Interviewer: The site on the Gam-like protein of Leptospira interrogans mixes greasy side chains with arginines and lysines. How does a binder cover the former without leaving the latter short of polar partners? Our candidate is a helical minibinder of 66 residues.

The target sequence is: MFGNVDTVRERFALSEKQLDEISKINEKHKKEHLKWLQKISPIEIKLEGLLMEPNVDLVKIRKLLVEIGKYSAEIRINQISHRLAIEKVLTQDQKSKIKEQRPESKFPVNLFSPERIILPIQGILH

The starting binder is: MNALELEKMNIPELVKLLDETEAKIEEEAKGNGTEEQYERDVDLFFMIIGEGVKKILKKEKEEAAA

Predicted complex (target, then binder):
Amino acid sequence: MFGNVDTVRERFALSEKQLDEISKINEKHKKEHLKWLQKISPIEIKLEGLLMEPNVDLVKIRKLLVEIGKYSAEIRINQISHRLAIEKVLTQDQKSKIKEQRPESKFPVNLFSPERIILPIQGILH
Amino acid sequence: MNALELEKMNIPELVKLLDETEAKIEEEAKGNGTEEQYERDVDLFFMIIGEGVKKILKKEKEEAAA
């Protein structure tokens, strides 16, 4: 049972200042995420409607897919920015508490490694 | 899992999800997953940290007011 333990604070040994900074980063991330989701949702509904028409208009569908891609990129930028912002708050010692990358790994396991590779933008949103 | 879904979770649920997400990242890094799964789980890992911190501060404010 983890209900009475501050595991995130303890796992990283966070100071009060770091808690405040990460909380602000979290709030900014959530506001930006909601903003972009709110722009995508009506476009997805319109796309579904166009796909159900007797004569599917591929020109209109293409335009909608391009707009979805634009907002999807903004969501990805927000996710990357959030990750980088948290990294900036943590000390090097705190980051070392995360399991380090092993040579046989396909992707970095140490999420704070300088050789971390930014992966391709996903086509499906969370 | 997105930020809105995380907001509904309590601290024990977030800690469990953090542990599960870290374990998934380790398996995906060995090749037991796709790049897309890995990317999503990495993003989720950092989102859980943020939401976990927010709930810690909220709990502290509630305890101080008691």

Designer: All structures and binding effects here are computed, with no binder made or measured. Each mutant is compared with the incumbent, the best design so far.

Interviewer: Binder D19, in helix 2, forms a salt bridge with target R11. Does D19→R weaken or strengthen the grip?

Designer: It weakens the predicted grip, and the mutant has no reliable placement on the target. Exchanging an attractive charge pair for two positive charges is the likely cause. D19 stays.

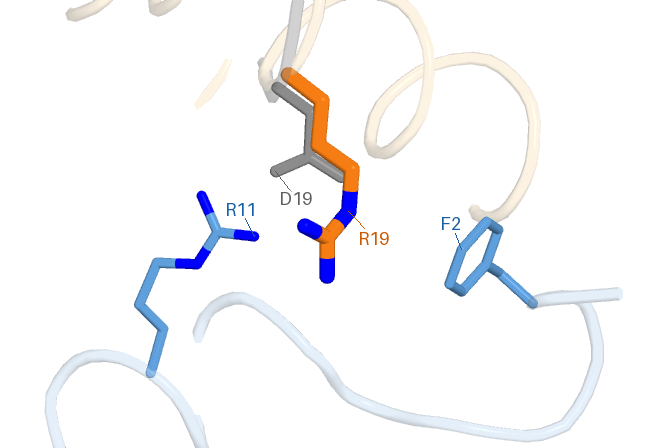
D19→R overlaid on the incumbent's pose, with the old side chain gray, the new one orange, and target F2 and R11 blue. Each close-up shows one of several predicted models, with close polar atoms joined by dashes; some don't hold up in repeat predictions, and the text doesn't count them.

Interviewer: Binder E26, also in helix 2, only grazes target K99. What is your verdict on E26→R?

Designer: Neutral; predicted binding is flat. The arginine pairs with target E100, and binder Y38 gains contact with target R116. The new salt bridge may only repay the cost of displacing water. E26 stays.

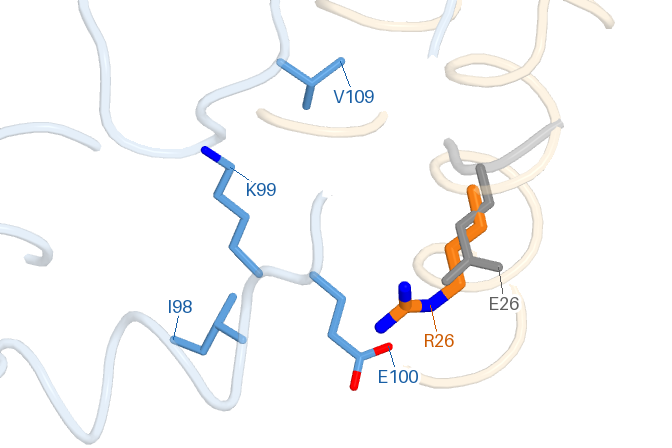
E26→R near target I98, K99, E100 and V109.

Interviewer: In helix 3, binder E35 rests against target F107. Does E35→S push affinity up or down?

Designer: Neither direction, the predictions suggest. Serine finds no lasting partner, the binder shifts, and its Y38 also leaves target F107. Those contacts seem dispensable, and the incumbent stands.

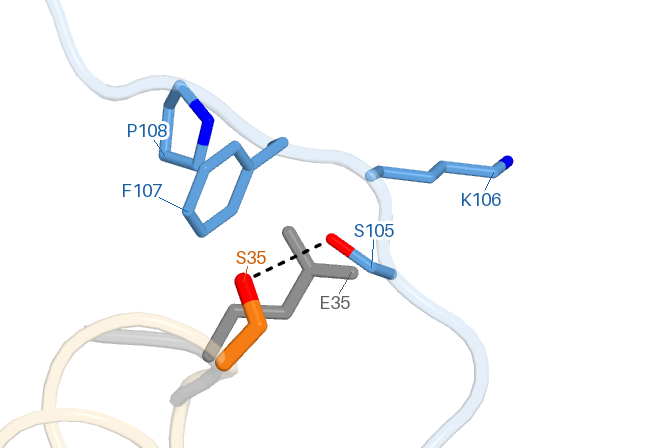
E35→S near target K106, F107 and P108, with the old binder overlaid on the new pose.

Interviewer: Binder E51, in helix 3, hydrogen-bonds to target N26 and pairs with target K30. Does E51→V loosen or tighten the hold?

Designer: It loosens the modelled hold, leaving the binding geometry uncertain. Valine offers neither a charge nor a hydrogen-bonding side chain, so it probably leaves this polar patch unsatisfied. E51 stays.

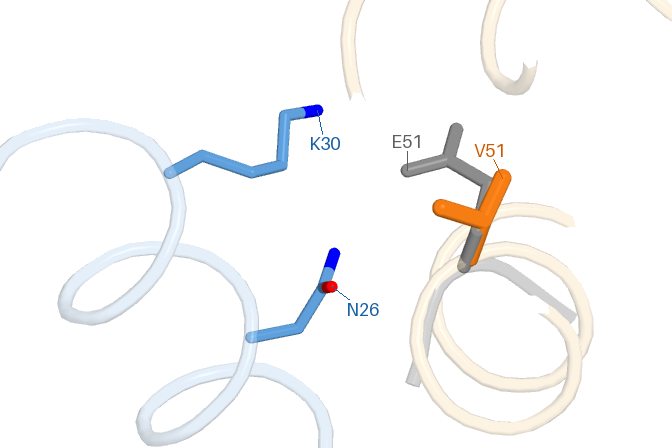
E51→V overlaid on the incumbent's pose beside target N26 and K30.

Interviewer: Binder V15, in helix 2, leans on target T7. How do you judge V15→I?

Designer: Favourable; predicted binding goes up. Isoleucine spans target D6, T7 and V8, and binder F45 gains contact with target F12. The extra carbon plausibly improves packing enough to outweigh losing binder A3's contact with target K30 and binder E51's hydrogen bond to target N26. This mutant becomes the incumbent.

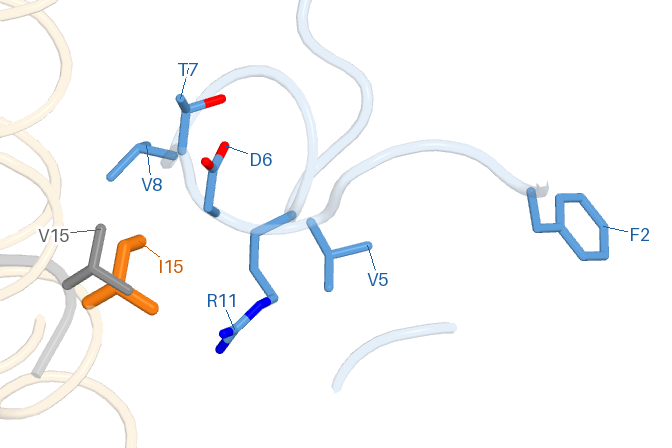
V15→I among target D6, T7, V8 and R11.

Interviewer: Back at binder D19 and its salt bridge to target R11, does D19→H raise or lower affinity?

Designer: It lowers predicted affinity sharply, and no dependable pose emerges. Histidine is mostly uncharged, so together with the arginine result this suggests that losing the negative charge is costly in itself. D19 stays.

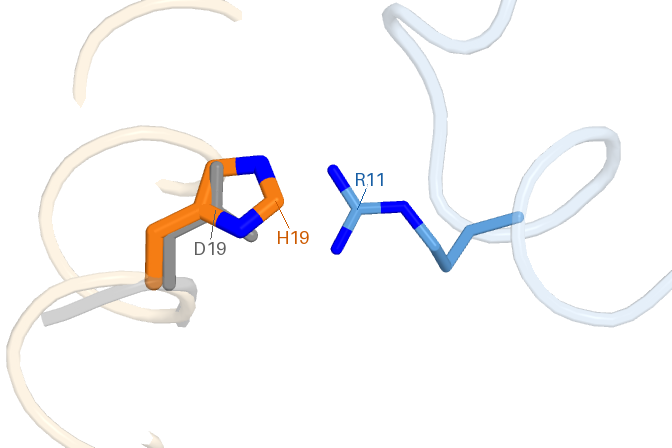
D19→H overlaid on the incumbent's pose beside target R11.

Interviewer: Binder G50, in helix 3, lightly brushes target I22 and N26. Does G50→Y weaken or strengthen the grip?

Designer: It greatly weakens the computed grip, with no convincing bound arrangement. Glycine probably lets the helix lie close to the target, leaving no room for a ring. G50 stays.

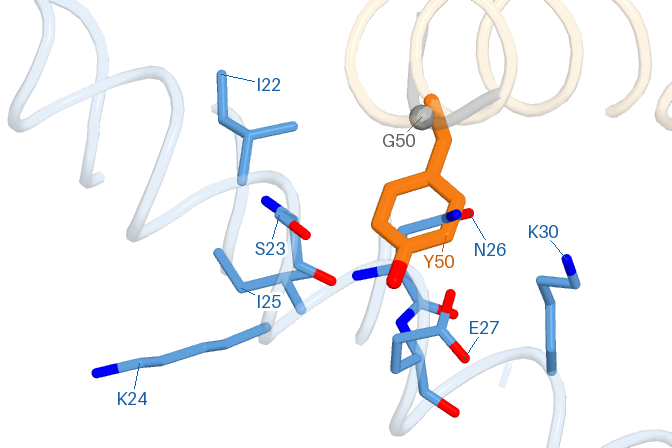
G50→Y overlaid on the incumbent's pose near target I22, I25, N26 and K30.

Interviewer: Its neighbour, binder I49, sits against target F12 and I22. What verdict does I49→V get?

Designer: Strongly unfavourable; predicted binding falls steeply. There is no trustworthy pose to inspect, but removing a carbon may leave a gap in a snug hydrophobic contact. I49 stays.

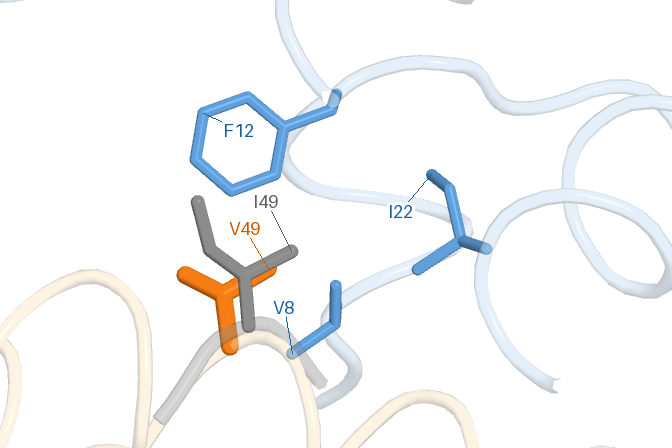
I49→V overlaid on the incumbent's pose near target V8, F12 and I22.

Interviewer: Binder K54, in helix 3, lies near target K30, another positive charge. Does K54→Q move affinity up or down?

Designer: Up, by a large predicted margin. Glutamine nestles against target S23 and N26, hydrogen-bonding to the S23 backbone and to N26 and K30. Binder A3 regains target K30 and binder E51 its bond to target N26, although binder I56 leaves target V8. Trading repulsion for hydrogen bonds probably explains the gain. Q54 joins I15 in the incumbent.

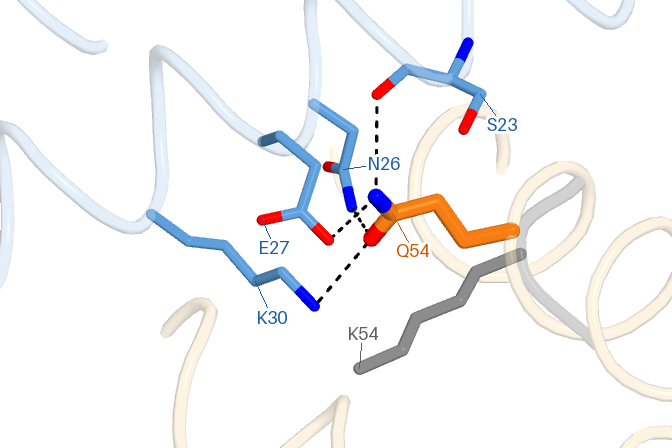
K54→Q beside target S23, N26, E27 and K30.

Interviewer: Next door, binder V53 contacts target L19, I22 and S23. Does V53→L loosen or tighten the hold?

Designer: It loosens the predicted hold severely. Leucine reaches target V8, R9 and L14 while keeping L19 and I22, and binder E22 pairs with target R11. But binder I15, F45 and I56 lose target T7, I98 and R9 respectively, and binder R40 nears the like-charged target R76. The longer side chain seems to disturb the surrounding fit. V53 stays.

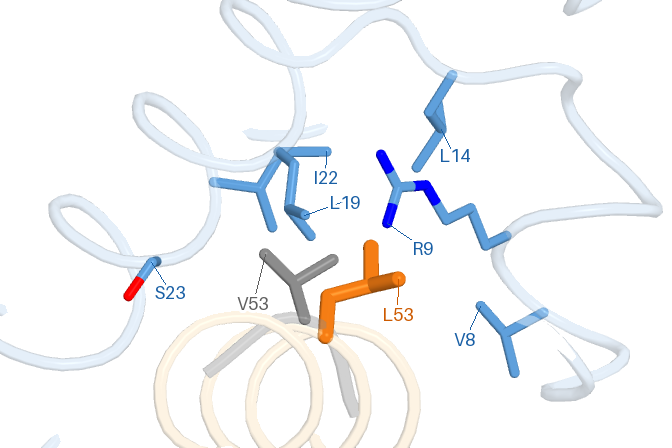
V53→L among target V8, R9, L14, L19, I22 and S23.

Interviewer: Binder E35 still rests on target F107. What is your verdict on E35→D?

Designer: Neutral; computed binding is level. Aspartate forms a salt bridge with target R102 as the binder shifts. Binder F46 trades target F112 for I98, binder M47 gains target H82, and binder F45 loses target L111. The exchanges may cancel out, and E35 stays.

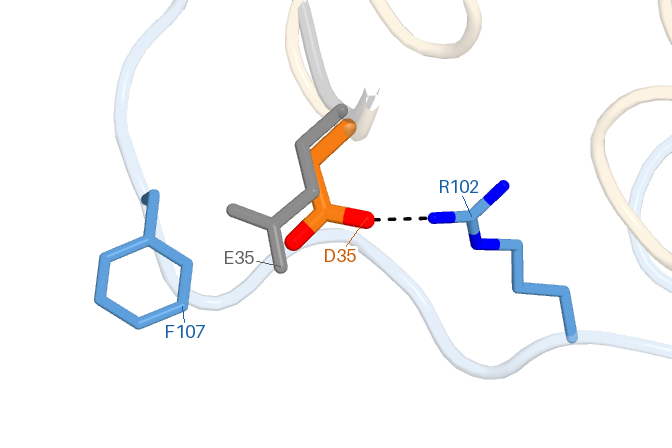
E35→D near target R102 and F107, with the old binder overlaid on the new pose.

Interviewer: With Q54 now present, binder G50 skims target I22, N26 and I86. Does G50→Y push affinity up or down in this setting?

Designer: Far down in the predictions, again without a credible pose. The hydrogen bonds a helical turn away apparently cannot offset the crowding. G50 stays.

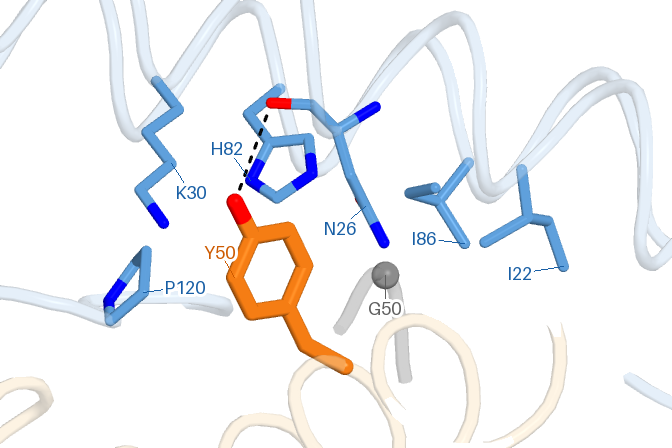
G50→Y near target I22, N26, H82 and I86.

Interviewer: Binder L57, late in helix 3, touches target L19. Does L57→Q weaken or strengthen the grip?

Designer: Neither; the modelled grip is essentially unchanged. Glutamine keeps that contact and hydrogen-bonds to target S23, perhaps just compensating for its less greasy surface. L57 stays.

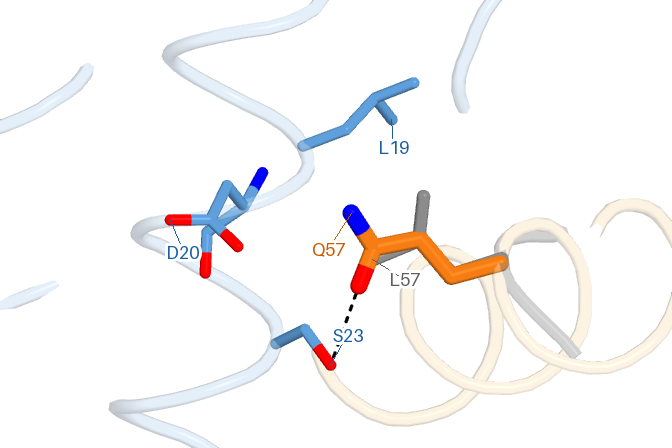
L57→Q beside target L19, D20 and S23.

Interviewer: How do you judge G50→I, where the binder's glycine brushes target I22, N26 and I86?

Designer: Very unfavourable; predicted binding drops heavily, and the binder's placement is unresolved. A branched aliphatic side chain fares like the aromatic one, which points to a lack of space. G50 stays.

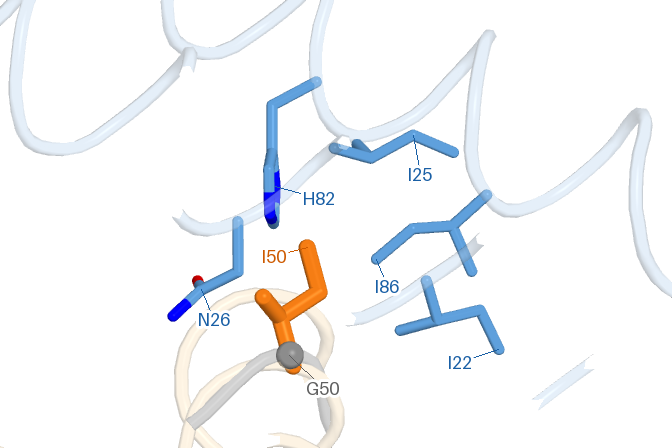
G50→I overlaid on the incumbent's pose near target I22, N26, H82 and I86.

Interviewer: Binder N2, in the loop before helix 1, lies against target H33. Does N2→D raise or lower affinity?

Designer: It raises predicted affinity. Aspartate keeps the contact and adds a hydrogen bond to that histidine, probably because a carboxylate is a stronger acceptor than an amide of similar shape. D2 joins I15 and Q54 in the incumbent.

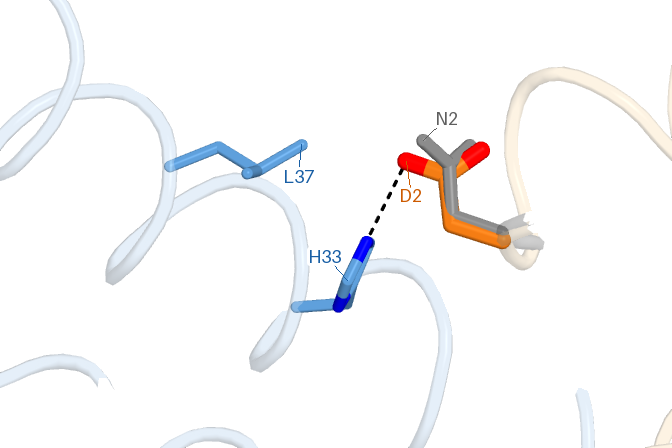
N2→D beside target H33 and L37.

Interviewer: Binder L18, in helix 2, makes only glancing contact with target V8, R11 and F12. Does L18→F loosen or tighten the hold?

Designer: It loosens the computed hold. The ring settles against target R11 and F12, while binder L4 and E51 add contacts with target H33 and N26 respectively. However, binder I15 loses target D6 and T7, and binder A3 loses target K30. The added bulk may pry useful packing apart. L18 stays.

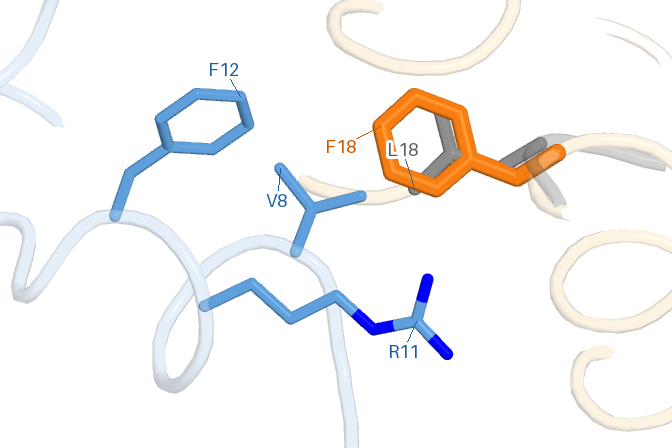
L18→F beside target V8, R11 and F12.

Interviewer: Binder E28, late in helix 2, just reaches target F107. What verdict does E28→I get?

Designer: Neutral; expected binding is flat. Isoleucine also merely grazes that ring. Binder A29 loses its backbone hydrogen bonds to target K106 and F107, and binder E39 its salt bridge to target R83. The contacts do not explain why this costs so little. E28 stays.

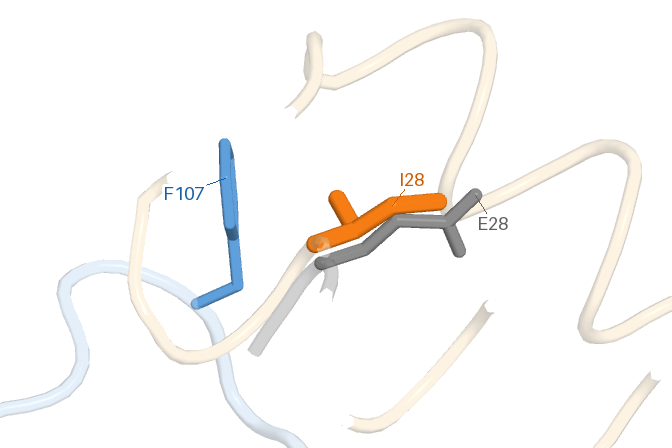
E28→I beside target F107.

Interviewer: Binder L4, in helix 1, leans on target L37. Does L4→I send affinity up or down?

Designer: Neither way, as modelled. Isoleucine contacts target H33 instead, and binder Q54 loses its packing against target E27. One modest contact seems about as useful as another here. L4 stays.

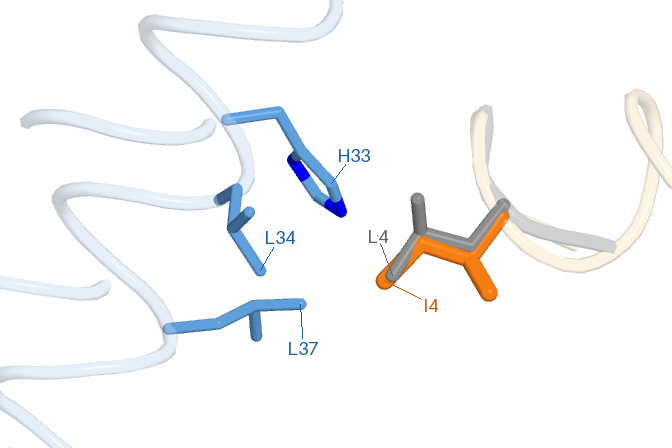
L4→I near target H33, L34 and L37.

Interviewer: E35→R reverses the binder's charge where it meets target F107. Does that weaken or strengthen the grip?

Designer: Neither; the predicted grip is much the same. Arginine only skims target E115 and I117. Binder E39 loses its salt bridges to target R83 and R116, and binder Q54 its packing on target E27. With serine and aspartate also neutral, position 35 probably contributes little. The incumbent stands.

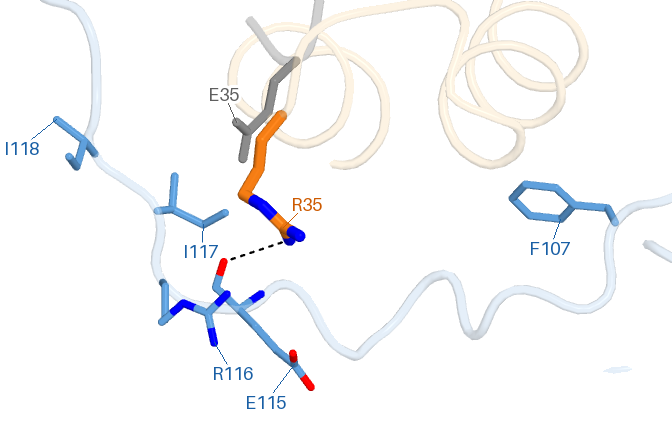
E35→R near target F107, E115, R116 and I117.

Interviewer: Which design comes out best overall?

Designer: The one carrying N2→D, V15→I and K54→Q. It is predicted to bind far better than the start, and its interface is modelled with confidence.

Its sequence is: MDALELEKMNIPELIKLLDETEAKIEEEAKGNGTEEQYERDVDLFFMIIGEGVQKILKKEKEEAAA

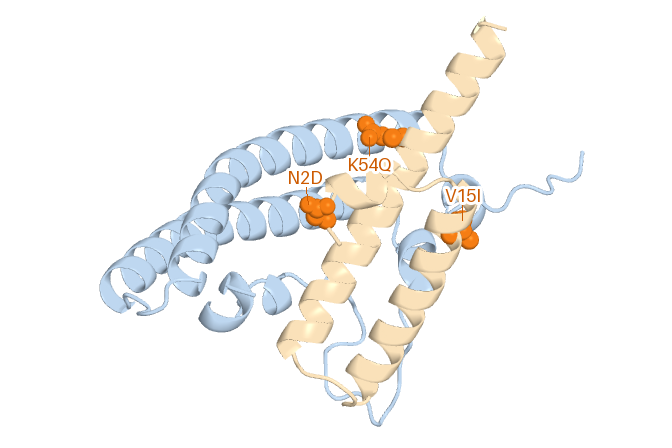
The whole final complex, with the target pale blue, the binder pale orange, and binder D2, I15 and Q54 as orange spheres.

Interviewer: What does this target want from a binder?

Designer: The predictions favour a closely fitted helix 3, with isoleucine at binder position 49 against target F12, glycine at 50, and compact valine at 53 against target L19, I22 and S23. Binder F45 and F46 add aromatic packing, and binder D43 pairs with target R76 and R83, though no replacement probes their importance. In helix 2, isoleucine is preferred to valine at 15, and leucine to phenylalanine at 18.

Around that core, they favour matched polar partners: acidic side chains at binder positions 19 and 51 for target R11 and K30, aspartate at 2 for target H33, and neutral, hydrogen-bonding glutamine at 54 for target N26 and K30. Binder positions 4, 26, 28, 35 and 57 tolerate the replacements tried without clear benefit.

They argue against placing positive charge opposite target R11 or K30, removing the acids that pair with them, trimming binder I49, or adding bulk at binder positions 18, 50 and 53. A new contact here has to be weighed against the packing it displaces.